Interviewer: What chemical problem does this site pose?

Designer: It is mostly polar, with both positive and negative charges, so a binder must compensate for the water it displaces. The target is a Streptomyces pyridoxal phosphate-dependent enzyme of the aminotransferase class I/II fold. All structures and outcomes here are computed predictions about the interface, not measurements.

Interviewer: The target sequence is: MAWEHLLQELLTADLTAELSKRRSALDERRQATLNALAVVPGVHVDADARGAFFVFADVSGTHGLRSGDRTISSAADFAELLLAQANVAVVPGSDFAAPDHVRISYTVSPDRLTEALERTGAFVAGLT

The starting nanobody, numbered sequentially along its chain, is: QVQLVESGGGLVQAEGSLRLSCLVSGDVPSDDDMGWYRQAPGKQREFVARILGDGTLRYADSVRGRFTISKDNSKKTLYLQMGSLQPEDTAVYYCRLFWDTSYWGQGTQVTVSS

Folding the sequences together gives this model.
């Protein structure tokens, strides 16, 4: 039936446009995350490091810095203190053979992502 | 070709002392940060001490007051003086250079008996 082919073409085109829109939104969030982390002292992301829905950041530059009475001695310490002090959740890379890294998801809403990145930067800037 | 070689590990009784050395070879800037890390059996590698290029010293809470990091640029050697050693200090100790990403030594075993 000709109308069945037309319906299939319309559904296919709509799905393609929706997938492209979602990909562009994720690309924008990824770039915003990379840009925000690039100015955080002690945190490094390789320019070529890419994940589909997250970024790996080397946080070993924070080793030896203090948050209150706690010294950061691991990516796990970084993740714990970031959550406790700034209410931002990241995943330490110790279970993925990346003990100096954390995994940062950028699939949350743009407003929540912006707030999390600002809190992360402020947390690191407050370390002594 | 940067290489880091640790030495000075061994078996020591609790409350004893050891000094670890890390010889740096290759063409590296002298202003890079260096540090010591350790890994106990079944545990993750953890930070011990760091000396920044400007001479600032940083320590993990578990070793502060007991360990002293220092560097002799003329010998291209990083040191870790470990005092008041306890069984929980038993680990392989690694030297690290924070140049572009990281350079690591192969480690030296420290065993503290009770």
């Amino acid at each position: 039936m000709a109308w069945e082919h037309l319906l299939q073409e319309l559904l296919t085109a709509d799905l393609t446009a929706e997938l492209s829109k979602r990909r562009s939104a994720l690309d924008e969030r990824r770039q915003a995350t990379l840009n925000a982390l690039a100015v955080v002292p002690g945190v490094h992301v390789d320019a070529d490091a890419r994940g589909a829905f997250f970024v790996f950041a080397d946080v070993s530059g924070t080793h030896g810095l203090r948050s209150g009475d706690r010294t950061i001695s691991s990516a796990a310490d970084f993740a714990e203190l970031l959550l406790a002090q700034a209410n931002v959740a990241v995943v330490p890379g110790s279970d993925f053979a990346a003990p100096d890294h954390v995994r940062i998801s950028y699939t949350v809403s743009p407003d929540r992502l912006t707030e999390a990145l600002e809190r992360t930067g402020a947390f690191v800037a407050g370390l002594t | 070709q940067v290489q880091l070689v640790e030495s000075g590990g061994g078996l020591v009784q609790a409350e004893g002392s050891l000094r670890l050395s890390c010889l740096v070879s290759g063409d590296v800037p002298s202003d890079d940060d260096m540090g010591w890390y350790r890994q106990a059996p079944g545990k993750q590698r953890e930070f011990v001490a760091r000396i920044l290029g400007d001479g600032t010293l940083r320590y993990a809470d578990s070793v502060r007051g007991r360990f002293t990091i220092s560097k002799d640029n003329s010998k291209k050697t990083l040191y870790l003086q470990m005092g008041s050693l306890q069984p929980e200090d038993t680990a392989v100790y690694y030297c690290r250079l924070f140049w572009d990403t990281s350079y690591w030594g192969q480690g030296t075993q420290v065993t503290v008996s009770s």

Its Arg58, in CDR2, packs against target Gly64 and hydrogen-bonds to the backbone of target Thr128. Its Phe98, in CDR3, grazes target Ser60. With R58G and F98W, should we expect improvement?

Designer: No, expect a large decline. No reliable pose emerges, and either replacement could be responsible.

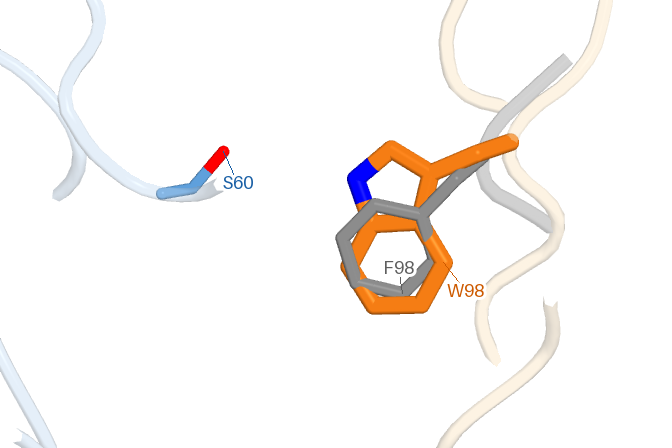
F98W overlaid on the earlier pose near target Ser60, with the old side chain gray, the new one orange and the target blue. These views use one predicted model apiece and draw its polar contacts as dashes; the text follows the consensus of the predictions, so the two can differ.

Interviewer: Binder Tyr59, in CDR2, brushes target Thr71, as Phe98 does target Ser60. Is a design with Y59S and F98D worse than the running best?

Designer: Yes, it is predicted to be worse. The pose shifts, Ser59 has no stable contact, and Asp98 rests against target Val91. Binder Arg50 and Arg58 lose their hydrogen bonds to the target backbone, which may explain the decline.

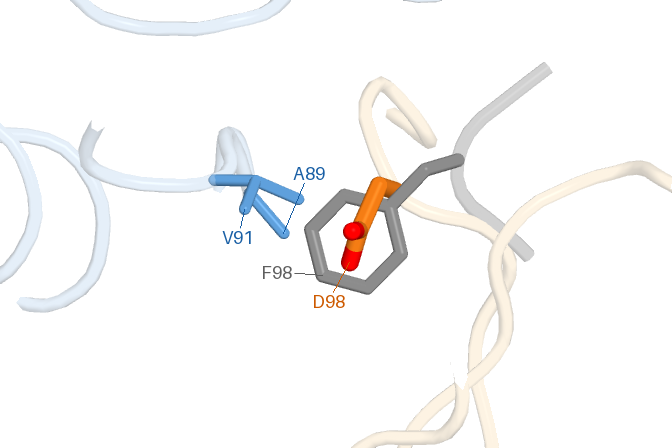
F98D near target Ala89 and Val91, with the old binder overlaid on the new pose.

Interviewer: Binder Arg50, in CDR2, hydrogen-bonds to the backbone of target Gly61 and His63, and Arg58 to that of target Thr128. Would R50L with R58N tighten or loosen the grip?

Designer: Loosen it greatly, the prediction says, leaving no dependable pose. Leucine cannot donate side-chain hydrogen bonds, and asparagine has less reach.

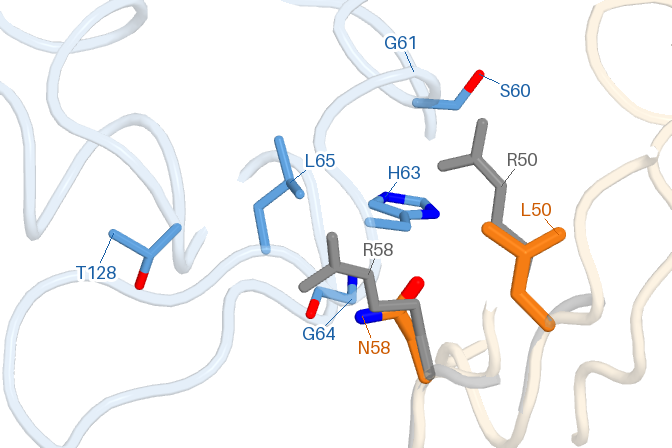
R50L and R58N overlaid on the earlier pose near target Gly61, His63 and Thr128.

Interviewer: R50F alone replaces the partner of target Gly61 and His63. Would dropping it mean missing a better binder?

Designer: No, predicted binding falls sharply, with no convincing pose. Arginine's guanidinium group can donate to several backbone carbonyls at once, so phenylalanine probably leaves them unsatisfied.

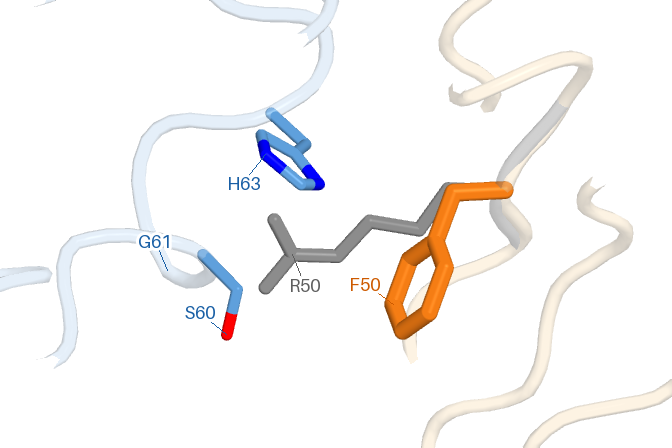
R50F overlaid on the earlier pose near target Gly61 and His63.

Interviewer: If we make only R58N, changing the residue against target Gly64 and Thr128, do we lose affinity?

Designer: Yes, predicted affinity falls steeply, and the pose is uncertain. Asparagine can donate hydrogen bonds, so length or charge seems to matter too.

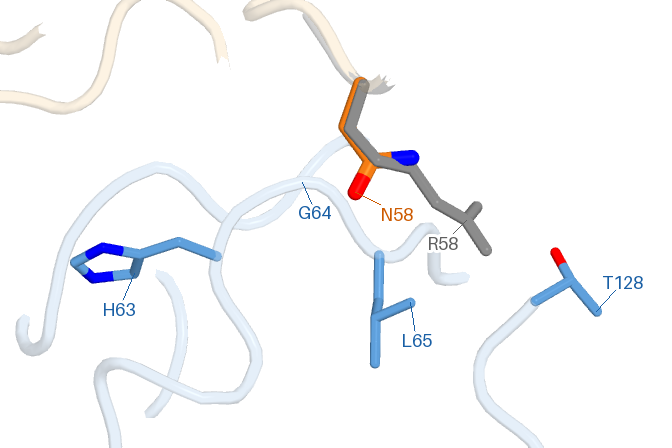
R58N overlaid on the earlier pose near target Gly64 and Thr128.

Interviewer: Binder Tyr59 skims target Thr71, and Trp99 in CDR3 has no lasting contact. Compare Y59F plus W99S with the running best: which binds more tightly?

Designer: The new design, by prediction, so it becomes the running best. Phe59 still skims the target and Ser99 has no steady partner. The contacts don't explain the gain, and neither replacement can take sole credit.

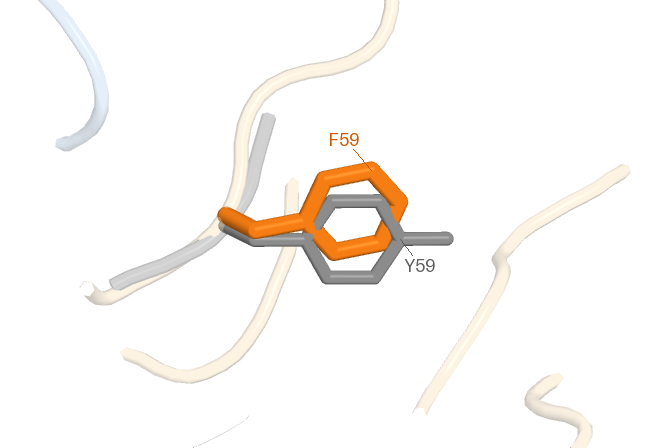
Y59F, with no target residue close enough to draw.

Interviewer: Binder Arg50 holds the backbone of target Gly61 and His63, while Phe59 lightly touches target Thr71. Should R50V with F59H improve things?

Designer: No, expect a large decline and no reliable pose. Valine's inability to make those bonds could suffice, leaving histidine's effect unknown.

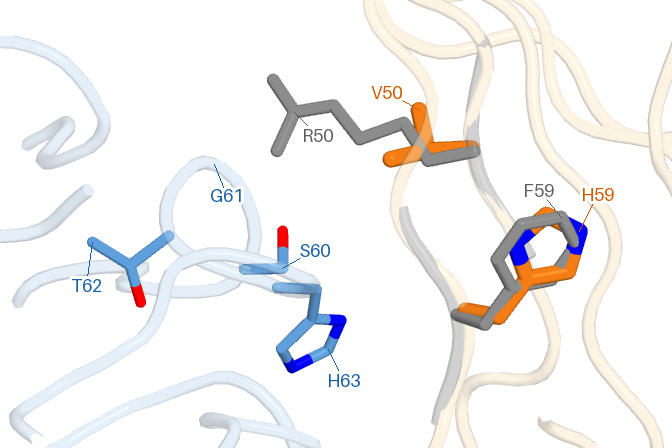
R50V and F59H overlaid on the earlier pose near target Gly61 and His63.

Interviewer: Binder Arg96, in CDR3, hydrogen-bonds to target Ser60. Is R96K worse than the running best?

Designer: No, they are predicted to be comparable. Lysine keeps that bond, and binder Phe98 now packs against the same serine. Another long, positive donor apparently serves here, but the running best keeps arginine.

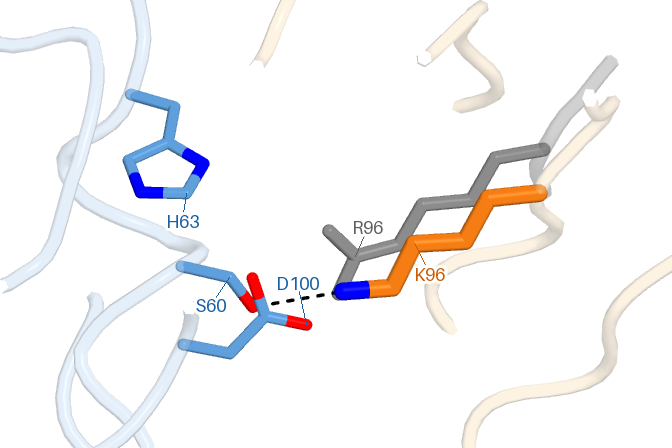
R96K near target Ser60, His63 and Asp100.

Interviewer: R50A replaces the donor to target Gly61 and His63, and F59Y restores the tyrosine beside target Thr71. Tighter or looser?

Designer: Much looser in the prediction, with no trustworthy pose. The starting design tolerates Tyr59, so suspicion falls on alanine, which cannot reach those carbonyls.

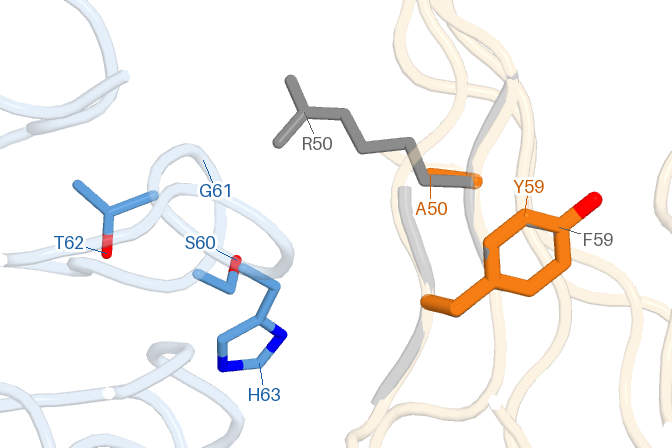
R50A and F59Y overlaid on the earlier pose near target Gly61 and His63.

Interviewer: R50D puts an acid where arginine meets the backbone of target Gly61 and His63. Would skipping it cost us a better binder?

Designer: No, computed binding is far worse and the pose unresolved. A carboxylate has no hydrogen to donate and probably repels carbonyl oxygens.

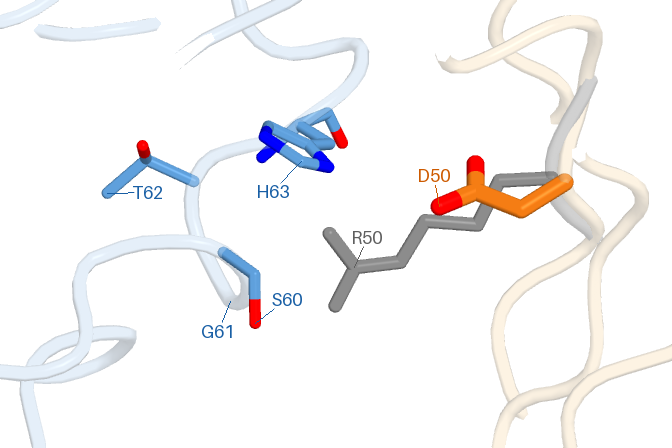
R50D overlaid on the earlier pose near target Gly61 and His63.

Interviewer: Binder Arg58 contacts target Gly64 and Thr128, and Arg96 bonds to target Ser60. Do we lose affinity with R58P and R96V?

Designer: Yes, predicted affinity drops heavily, and no clear pose remains. Both donors are gone, and proline may also distort the binder's strand.

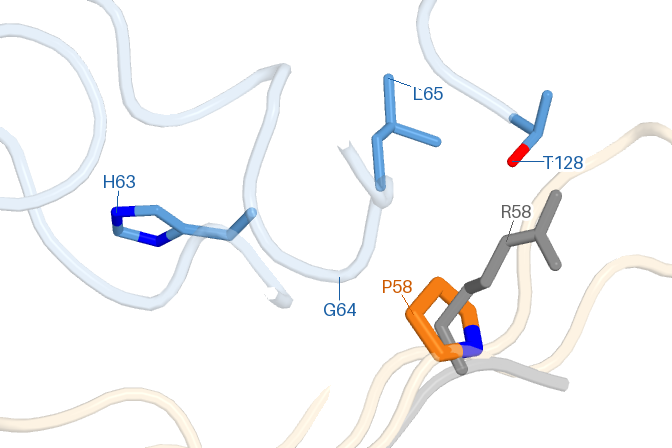
R58P overlaid on the earlier pose near target Gly64 and Thr128.

Interviewer: R50H offers a polar ring in place of the arginine bonded to target Gly61 and His63. Which binds more tightly, this design or the running best?

Designer: The running best, by a wide predicted margin. The variant finds no credible pose. Histidine is shorter and usually neutral, so it probably cannot bridge both carbonyls.

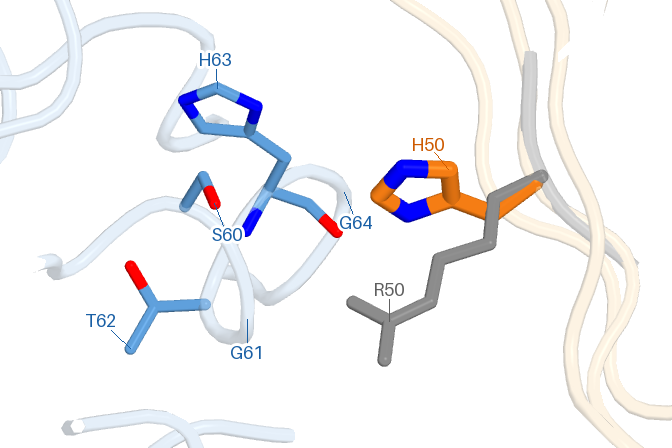
R50H overlaid on the earlier pose near target Gly61 and His63.

Interviewer: Binder Val28, in CDR1, has no steady target contact. Should we expect V28I to help?

Designer: Yes, improvement is expected, and it joins the running best. Ile28 has no steady contact either, so the effect seems indirect. Binder Gln44 now packs against target Pro99, and Arg58 bonds to the backbone of target Gly64, despite nearing the like charge of target Arg66. Binder Asp61 loses its salt bridge to that arginine, and both it and binder Arg64 lose hydrogen bonds to target Thr71.

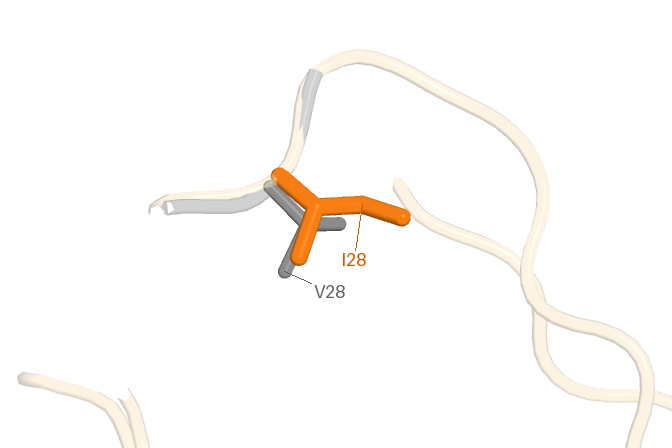
V28I, with the old binder overlaid on the new pose and no target residue close enough to draw.

Interviewer: Binder Arg96 now packs against target Ser60 and bonds to both its side chain and backbone. Is R96T worse?

Designer: Yes, far worse by prediction. The binder adopts a different pose, where Thr96 has no stable contact. Threonine is presumably too short.

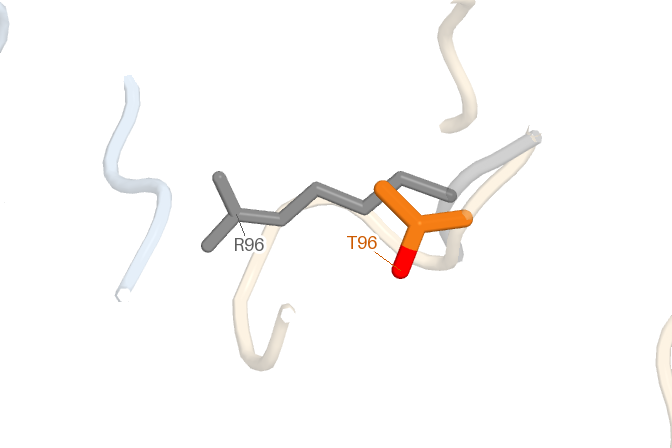
R96T, with the old binder overlaid on the new pose and no target residue close enough to draw.

Interviewer: Binder Phe98 now lies against target Gly61. Would F98T tighten or loosen the grip?

Designer: Loosen it greatly, the model predicts. Thr98 loses steady contact and the pose shifts. Binder Asp61 regains its lost bonds and Phe47 bonds backbone to backbone with target Ser73, but the new contacts of binder Gln44 and Arg58 vanish. A flat ring likely covers the exposed glycine as threonine cannot.

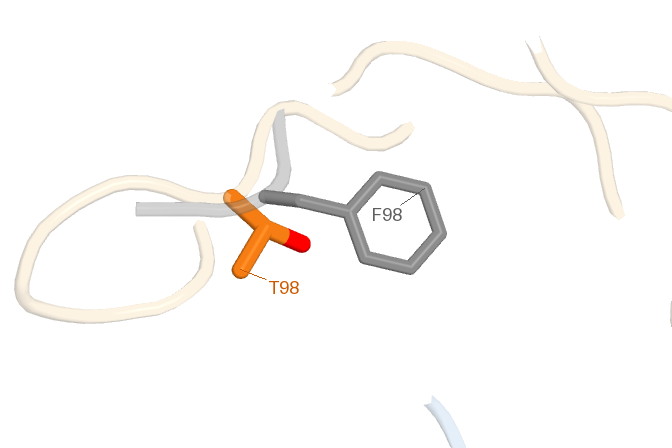
F98T, with the old binder overlaid on the new pose and no target residue close enough to draw.

Interviewer: R96K comes up again, now that arginine both packs on target Ser60 and bonds to it twice. Would dropping it mean missing a better binder?

Designer: No, predicted binding declines. Lysine keeps only the side-chain bond. Binder Arg58 loses its bond to target Gly64 and its packing on target Arg66, while binder Asp61 and Arg64 recover their earlier bonds. Arginine seems to do more in this background, so a once neutral replacement now costs something.

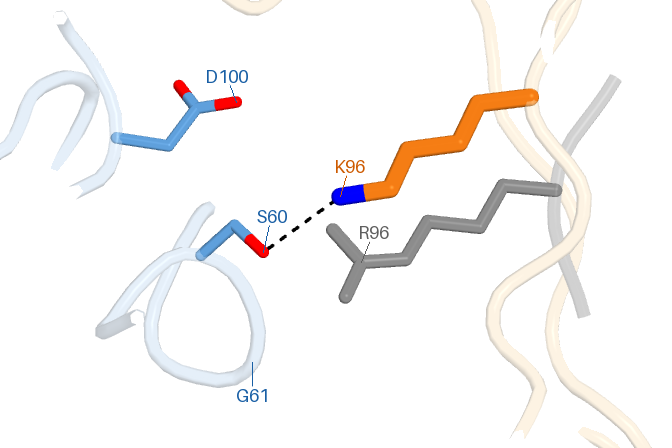
R96K near target Ser60, Gly61 and Asp100.

Interviewer: Binder Leu57, in CDR2, has no persistent target contact. Do we lose affinity with L57A?

Designer: No, we gain predicted affinity, and it is carried forward. Ala57 has no steady partner either. It might help position neighbouring Arg58, but the contacts show no cause.

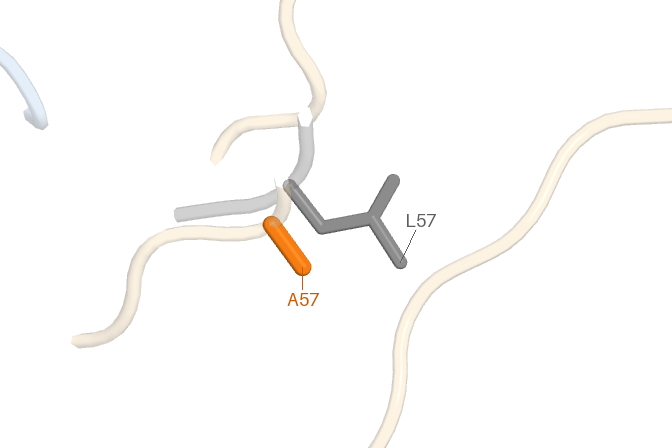
L57A, with no target residue close enough to draw.

Interviewer: Binder Arg50 bonds to the backbone of target Gly61 and His63 and now packs against target Gly64 and Leu65. Which binds more tightly, R50G or the running best?

Designer: The running best is predicted to, by far. The variant has no reliable pose, presumably because glycine supplies neither the bonds nor the packing.

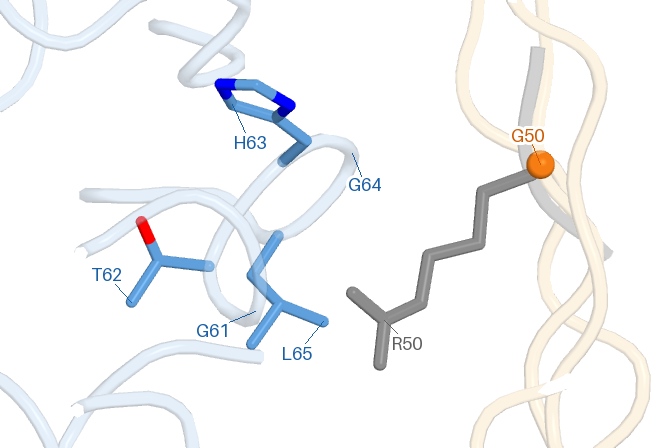
R50G overlaid on the earlier pose near target Gly61, His63, Gly64 and Leu65.

Interviewer: Which design is best overall?

Designer: The one carrying V28I, L57A, Y59F and W99S, with a confidently modelled interface and far better predicted binding than the start. Its sequence is: QVQLVESGGGLVQAEGSLRLSCLVSGDIPSDDDMGWYRQAPGKQREFVARILGDGTARFADSVRGRFTISKDNSKKTLYLQMGSLQPEDTAVYYCRLFSDTSYWGQGTQVTVSS

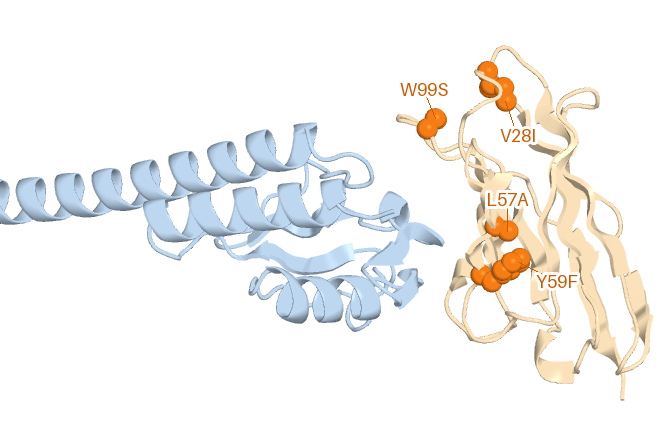
The final complex, with the target pale blue, the binder pale orange and the changed side chains as orange spheres.

Interviewer: What does this target want from a binder?

Designer: The predictions favor long, positive hydrogen-bond donors facing its exposed backbone: binder Arg50 for target Gly61 and His63, Arg58 for target Gly64 and Thr128, and Arg96 for target Ser60. They also favor a flat ring at binder position 98, over target Gly61.

The binder's framework contributes too, though it is never varied. Tyr37 and Phe47 pack against target His63, Gln44 meets target Ser94 and Pro99, and Arg45 forms a salt bridge with target Asp100.

The predictions argue against shortening or neutralizing the three CDR arginines, and against a small polar residue at binder position 98. The modelled gains come from positions that touch the target little or not at all, with those central side chains left in place.